An arginine on a helix of the target, a 4Fe-4S ferredoxin-type domain-containing protein from Bacillota, meets both chains of the starting antibody Fv.

Target: MLSKRVAEVDRSRCVACGACTKECPRAAVAVHRGCFAVVEPVRCVGCGKCARVCPVDCITLMEREGQA

Starting design: VH: DVQLQESGPGLVKPSQSLSLTCSVTGYSISSGGIWSWIRQFPGNKLEWMGYIAYTGKIHFNPSLKSRFSITRDTSKNQFFLKLNSVTTEDTATYYCTRDSVEGPGLAFWGQGTSVTVSS VL: DIQLTQTTSSLSASLGDRVTISCRASQDVYDILNWYQQKPDGTVKLLIYYASNLQSGVPSRFTASGSGRDYSLAISNLEQEDIATYFCQQDDDKSFTFGGGTKLEIK

Here is the predicted structure of the unmutated complex.
């Protein structure tokens, strides 16, 4: 069952440092082609670790789309 | 494997600054993790004070306003708490912690150090 | 600001019993709720993370459940070493909040 919340990356602010990838316990976030981090929503459990380590504060936790 | 130990003075006078050290062994504080200070007041209430991430990012509890700071020395594998302008209400047991590897939560705790603020 | 309430501040039980400790959040915490054991000597141990996941090294007689605002920790087959205070805790990207604790005594 999917978690109620998921991490989202502001791609315009991300600097592709990989810190979030290193911290994620689920392998749910990876740097796409050296450009920005991308979250794989089905792996993410919404724990917030990636947001806490991000040096540019580009990651937030949001409710999953489709609740409407 | 990861061990944390708090150290510092057990007694501080009102209006002075409290400085504590967390010494970490078995893991580099700059290689991973989210490193926090937690305090426990008389009466058992626990309060998260703030963290420093392995990236150097800092975030703190707004309730401490500008009195609180966290720093680190990665060459000594230590991180530090400084709390300015203490009052008797800052009397507590202070813990340093690291987040869980497996998920959320604070999986690694020091033994705690008792600090009394008194004239 | 999220508040966690543990309405039972102390609980007395016998060896071998099953006990349940409750935690209610002031708002939905999205299952990001953890449980800790604090021994009388001050030692703190993470028991459960993310509502129901057992931390490595924790005995399987500890279980937990809940969602939304209501969470519980259960301890089966109580042992002497379970004398402790139990705290729930929620975490988000900005702060961590703890419940007031439930002290377990064994008579």

Nothing here is measured: every structure and every effect on binding is a computed prediction. Binder residues carry VH or VL, and unprefixed residues belong to the target. Numbering is sequential along each chain. Each mutant is made from, and compared with, the current lead, initially the starting design.

Problem: Does VH A53T + VH Y54R weaken or strengthen predicted binding?

Solution: It weakens predicted binding greatly and is dropped. In CDR-H2, VH A53 and VH Y54 both rest on V53, and the tyrosine also touches A19 and K22. The mutant has no reliably modelled placement. Arginine beside K22 may be repelled, but neither mutation is tested alone.

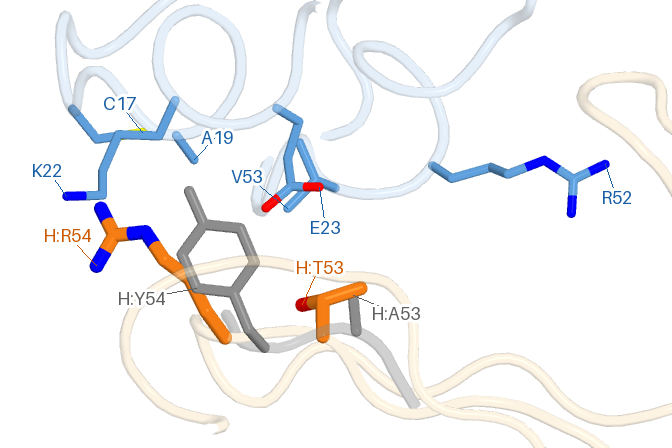
VH Y54R + VH A53T near A19, K22 and V53, with old side chains gray, new ones orange and target residues blue. Only one of the repeated predictions is pictured each time, with dashes for its possible hydrogen bonds; the text follows the consensus of the predictions, so the two can differ.

Problem: Explain what VH I34T + VH A53V does to modelled binding.

Solution: It impairs modelled binding, so the current lead stays. VH I34 in CDR-H1 spans K49, R52 and V53, whereas threonine reaches only R52, adding a hydrogen bond. VH V53 still touches target V53, but VH Y51 and VH T55 lose hydrogen bonds to the target backbone. Reduced hydrophobic cover or crowding could be responsible.

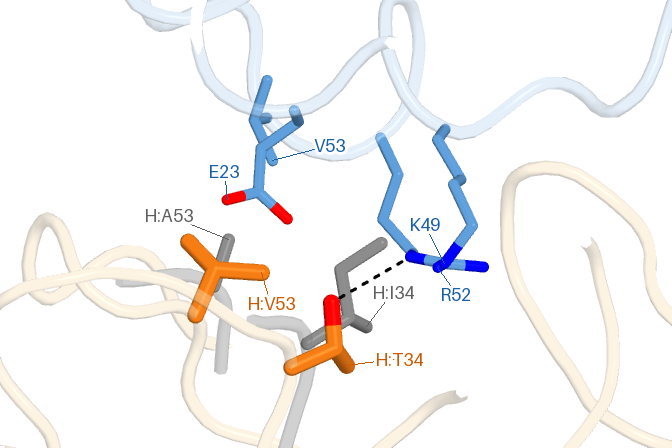
VH I34T + VH A53V near K49, R52 and V53.

Problem: Is VH T55S a predicted upgrade over the current lead for binding?

Solution: No, it is a predicted sideways move and is not kept. Serine preserves the hydrogen bond to the V53 backbone but loses the packing there, suggesting that threonine's methyl contributes little.

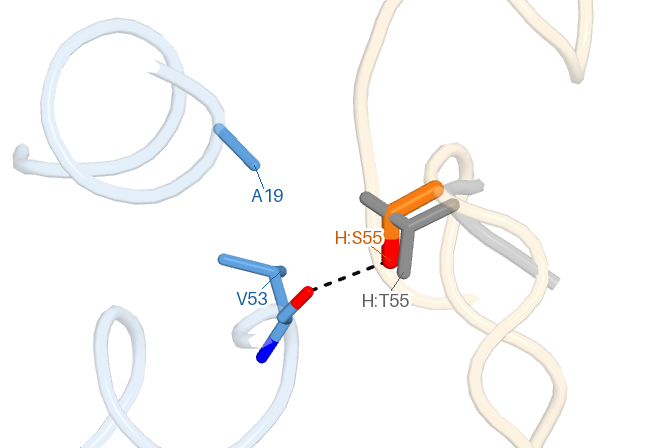
VH T55S near A19 and V53.

Problem: Explain briefly how VH P104S + VL Y30D changes computed binding.

Solution: It boosts computed binding, and this mutant becomes the current lead. VL Y30 in CDR-L1 contacts K4, R5 and E63. Aspartate instead sits against S3 and K4 and hydrogen-bonds to the backbone of K4 and R5, while VL D92 gains a salt bridge to R5. In CDR-H3, serine gives up proline's contact with C47. An acid plausibly suits the basic stretch, though either mutation could drive the gain.

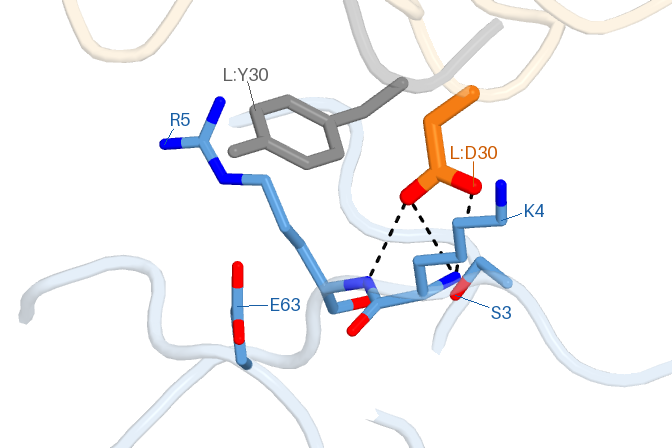
VL Y30D near S3, K4, R5 and E63.

Problem: How does VH G33Y change predicted affinity?

Solution: It is expected to lower affinity, so glycine stays. Both residues hydrogen-bond through their backbone to E23, and the contacts do not explain the loss. CDR-H1 may need glycine's flexibility.

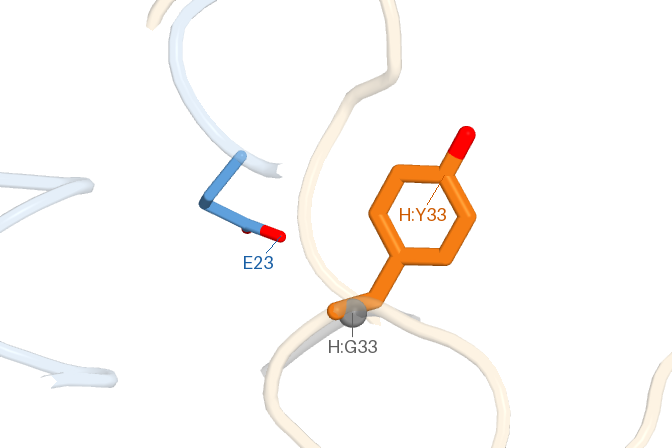
VH G33Y near E23.

Problem: Is the VL D30E mutant predicted to bind less well than the current lead?

Solution: Yes, it is modelled to bind less well and is discarded. Glutamate keeps the hydrogen bonds to the K4 and R5 backbone and pairs with R5's charge, but leaves S3. VH K57 also loses its hydrogen bond to A51. With charge unchanged, the shorter acid seems to fit better.

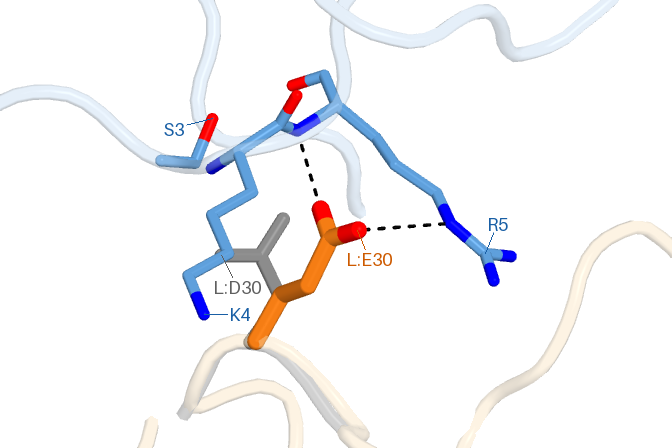
VL D30E near S3, K4 and R5.

Problem: Does VH V101A weaken or strengthen predicted binding?

Solution: Neither; predicted binding is steady, and valine stays. Both side chains only graze P25 from CDR-H3, so there is probably little to lose.

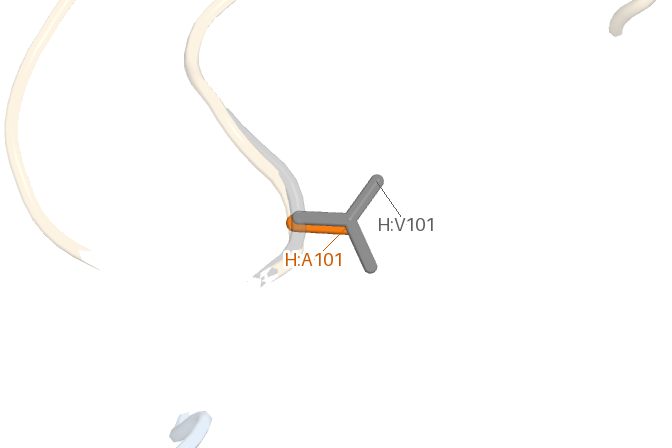
VH V101A, with no target residue near enough to draw.

Problem: Explain what VH Y54F + VL F96T does to modelled binding.

Solution: It enhances modelled binding, and both mutations are carried forward. VH F54 still covers A19, K22 and V53, without tyrosine's hydrogen bond to the A19 backbone. In CDR-L3, VL T96 gives up phenylalanine's packing against R52. Elsewhere, VH I34 regains contact with K49, while salt bridges to R5 and D57 disappear. These changes, mostly losses, neither explain the gain nor show which mutation supplies it.

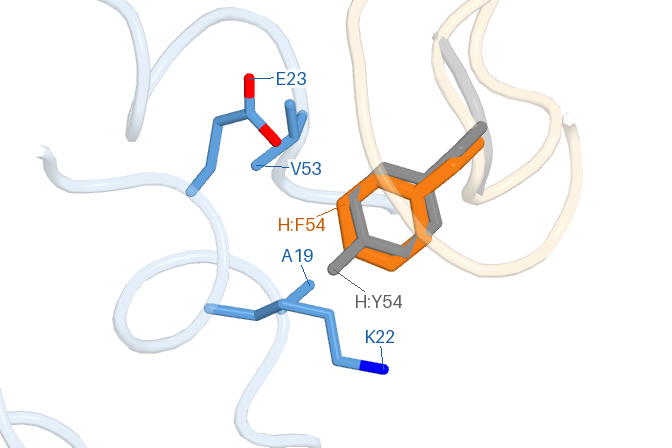
VH Y54F near A19, K22, E23 and V53.

Problem: Is VH G103I a predicted upgrade over the current lead for binding?

Solution: Yes, it is a predicted upgrade and joins the current lead. Glycine offers only a backbone hydrogen bond to K49. Isoleucine reaches from CDR-H3 onto P25, R26 and V45, while the VH E102 backbone takes over bonding to K49. Burying this largely nonpolar patch probably accounts for the gain.

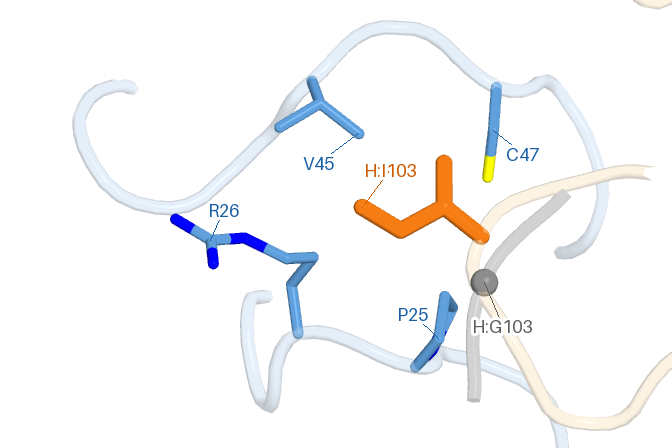
VH G103I near P25, R26, V45 and C47.

Problem: Explain briefly how VL S95L changes computed binding.

Solution: It leaves computed binding as is, and serine stays. Backbone hydrogen bonds to R52 from this position and VL D92 vanish, while VL D93 gains contact with G48. CDR-L3 appears able to rearrange at little cost.

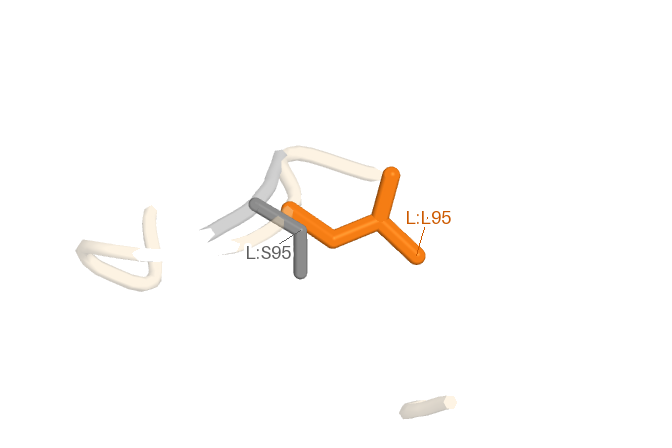
VL S95L, with no target residue near enough to draw.

Problem: How does VH F54I + VL S95T change predicted affinity?

Solution: It is expected to lower affinity and is set aside. VH F54 covers A19, K22, E23 and V53, but isoleucine reaches only K22. VL T95 preserves serine's backbone hydrogen bond to R52, so the missing ring is the likelier cause, though it is not isolated.

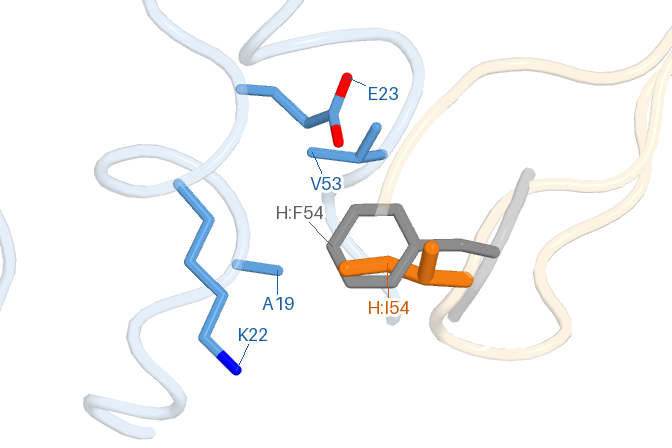
VH F54I near A19, K22, E23 and V53.

Problem: Is the VH I103F + VL Y50T mutant predicted to bind less well than the current lead?

Solution: Yes, it is modelled to bind far less well and is dropped. VH F103 touches P25, R26 and V45, as isoleucine does, but VL T50 in CDR-L2 loses tyrosine's contact with V45. CDR-L3 also sheds contacts with R52. Uncovering V45, crowding the patch with a ring, or both may be to blame.

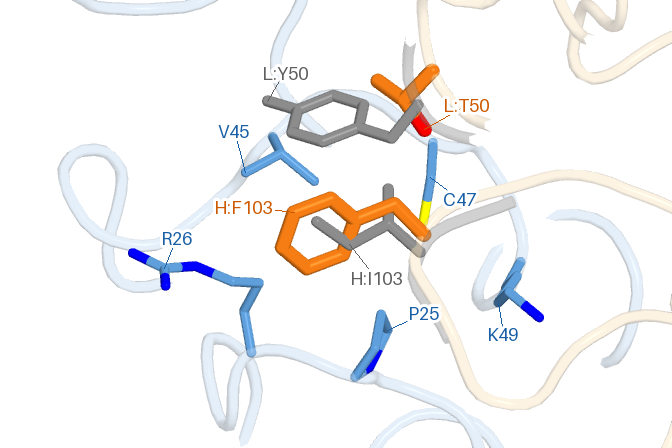
VH I103F + VL Y50T near P25, R26 and V45.

Problem: Does VH Y51K + VL Y50Q weaken or strengthen predicted binding?

Solution: It sharply weakens predicted binding, so both tyrosines stay. VH Y51 lies against R52 and hydrogen-bonds to its backbone, whereas lysine puts a positive charge beside that arginine. VH K57 loses its contacts with A51 and R52, and VL Q50 only brushes V45, where tyrosine rests. Repulsion and lost packing may both contribute.

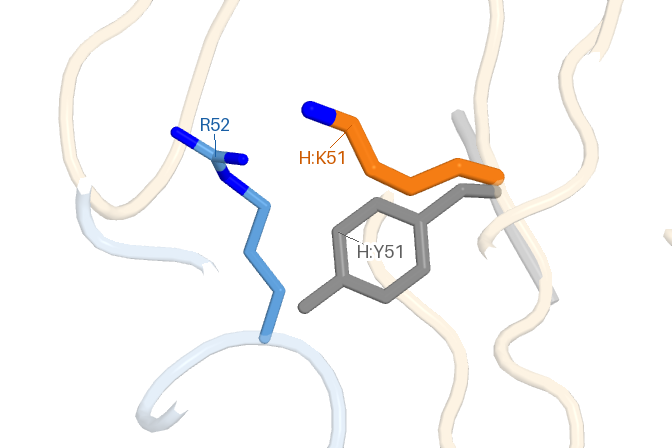
VH Y51K near R52.

Problem: Explain what VL I32L does to modelled binding.

Solution: It leaves modelled binding about the same and is not adopted. Either CDR-L1 side chain rests against C47. Similar size and hydrophobicity seem sufficient, despite lost contacts elsewhere with R5, V45 and R52.

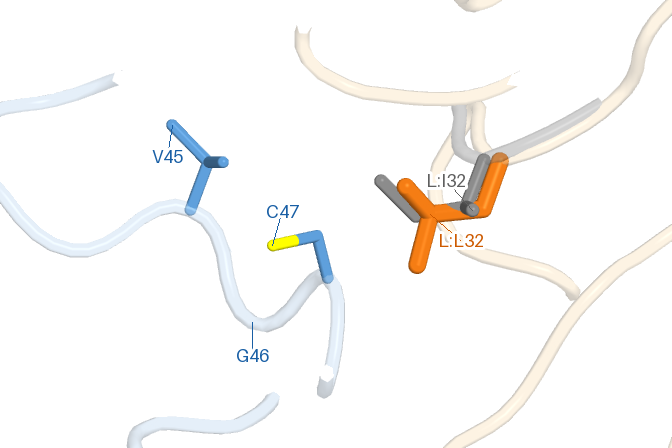
VL I32L near V45, G46 and C47.

Problem: Is VL S95D a predicted upgrade over the current lead for binding?

Solution: No, the prediction is a sideways move, so the current lead stands. Aspartate loses serine's backbone hydrogen bond to R52 and finds no lasting partner. New contacts from VL D93 and VL K94 to R52 may offset this and other losses around that arginine.

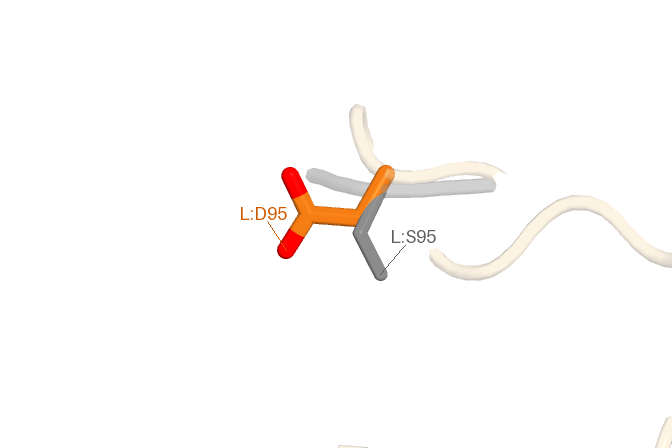
VL S95D, with no target residue near enough to draw.

Problem: Explain briefly how VH F54Y + VH I103W changes computed binding.

Solution: It severely erodes computed binding and is discarded. VH Y54 keeps phenylalanine's contacts and restores the hydrogen bond to A19. VH W103 touches P25 and R26 but, unlike isoleucine, misses V45. Since earlier leads accommodate the tyrosine, tryptophan's bulk is the stronger suspect, though the pair cannot settle this.

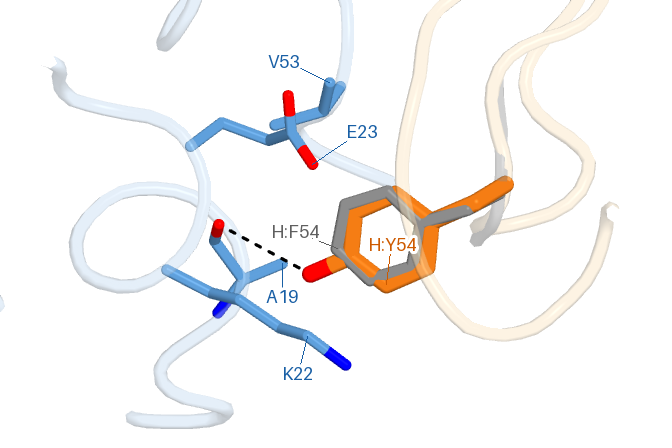
VH F54Y near A19, K22, E23 and V53.

Problem: How does VL T96S change predicted affinity?

Solution: It is expected to leave affinity unchanged, and threonine stays. Threonine scarcely reaches R52, and serine makes no persistent contact. The VL D91 salt bridge to R52 also disappears, suggesting that it is dispensable here.

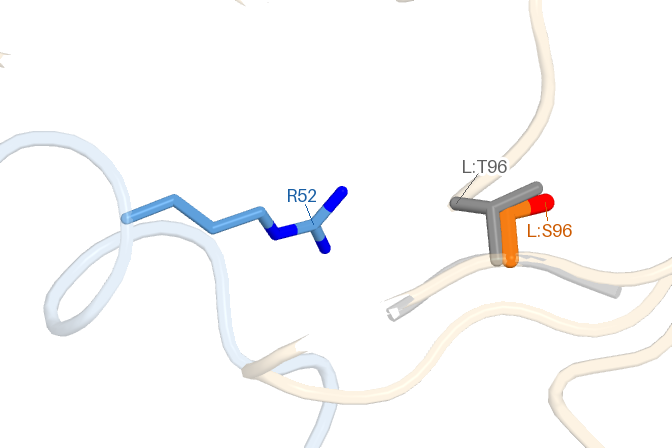
VL T96S near R52.

Problem: Is the VH A53M + VH I103W mutant predicted to bind less well than the current lead?

Solution: Yes, it is modelled to bind far less well and is rejected. VH A53 fits against V53, and VH I103 against P25, R26 and V45. Enlarging both may overfill these spaces, but the mutant's placement is too uncertain to assign contacts.

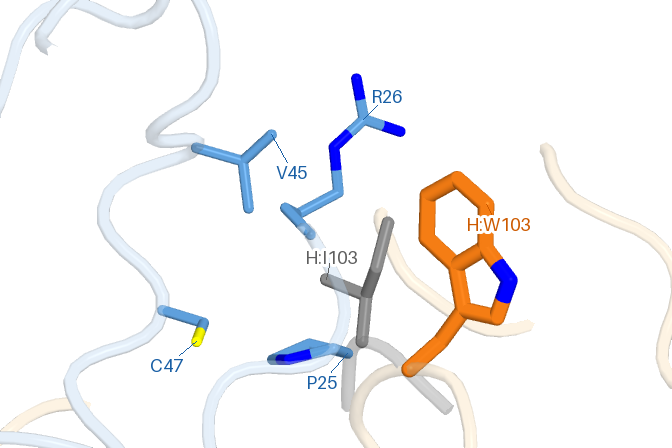
VH I103W near P25, R26, V45 and C47.

The best design overall carries VH Y54F + VH G103I + VH P104S + VL Y30D + VL F96T. Its interface is confidently modelled, and it is predicted to bind far better than the start.

Final design: VH: DVQLQESGPGLVKPSQSLSLTCSVTGYSISSGGIWSWIRQFPGNKLEWMGYIAFTGKIHFNPSLKSRFSITRDTSKNQFFLKLNSVTTEDTATYYCTRDSVEISGLAFWGQGTSVTVSS VL: DIQLTQTTSSLSASLGDRVTISCRASQDVDDILNWYQQKPDGTVKLLIYYASNLQSGVPSRFTASGSGRDYSLAISNLEQEDIATYFCQQDDDKSTTFGGGTKLEIK

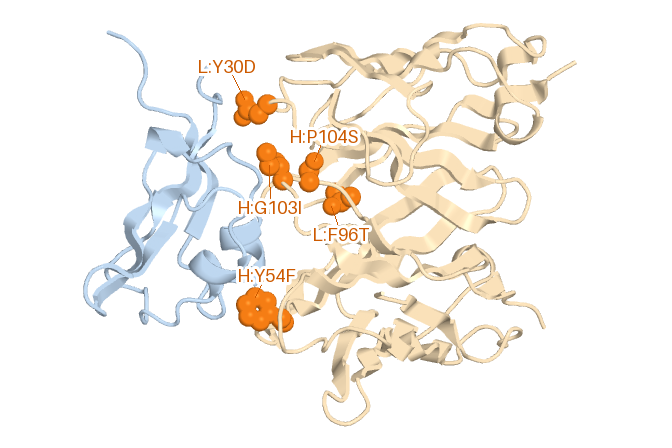
The final complex, with the target pale blue, the binder pale orange and side chains that differ from the start as orange spheres.

The predictions favor a binder that surrounds R52 and V53 with hydrophobic VH I34, aromatic VH Y51 and small VH A53, with VH F54 extending across A19, K22 and E23. They favor a medium aliphatic side chain, VH I103, on P25, R26 and V45, alongside VL Y50, and a short acid, VL D30, beside K4 and R5. VH 55 and 101 and VL 32 and 95 tolerate the substitutions tried, as does VL 96 in going from threonine to serine.

They disfavor tyrosine at VH 33 and a longer acid at VL 30. On evidence from paired mutations only, they also disfavor positive charge at VH 51 or 54, a polar residue at VH 34, larger residues at VH 53, aromatic bulk at VH 103, and losing the ring at VH 54 or VL 50.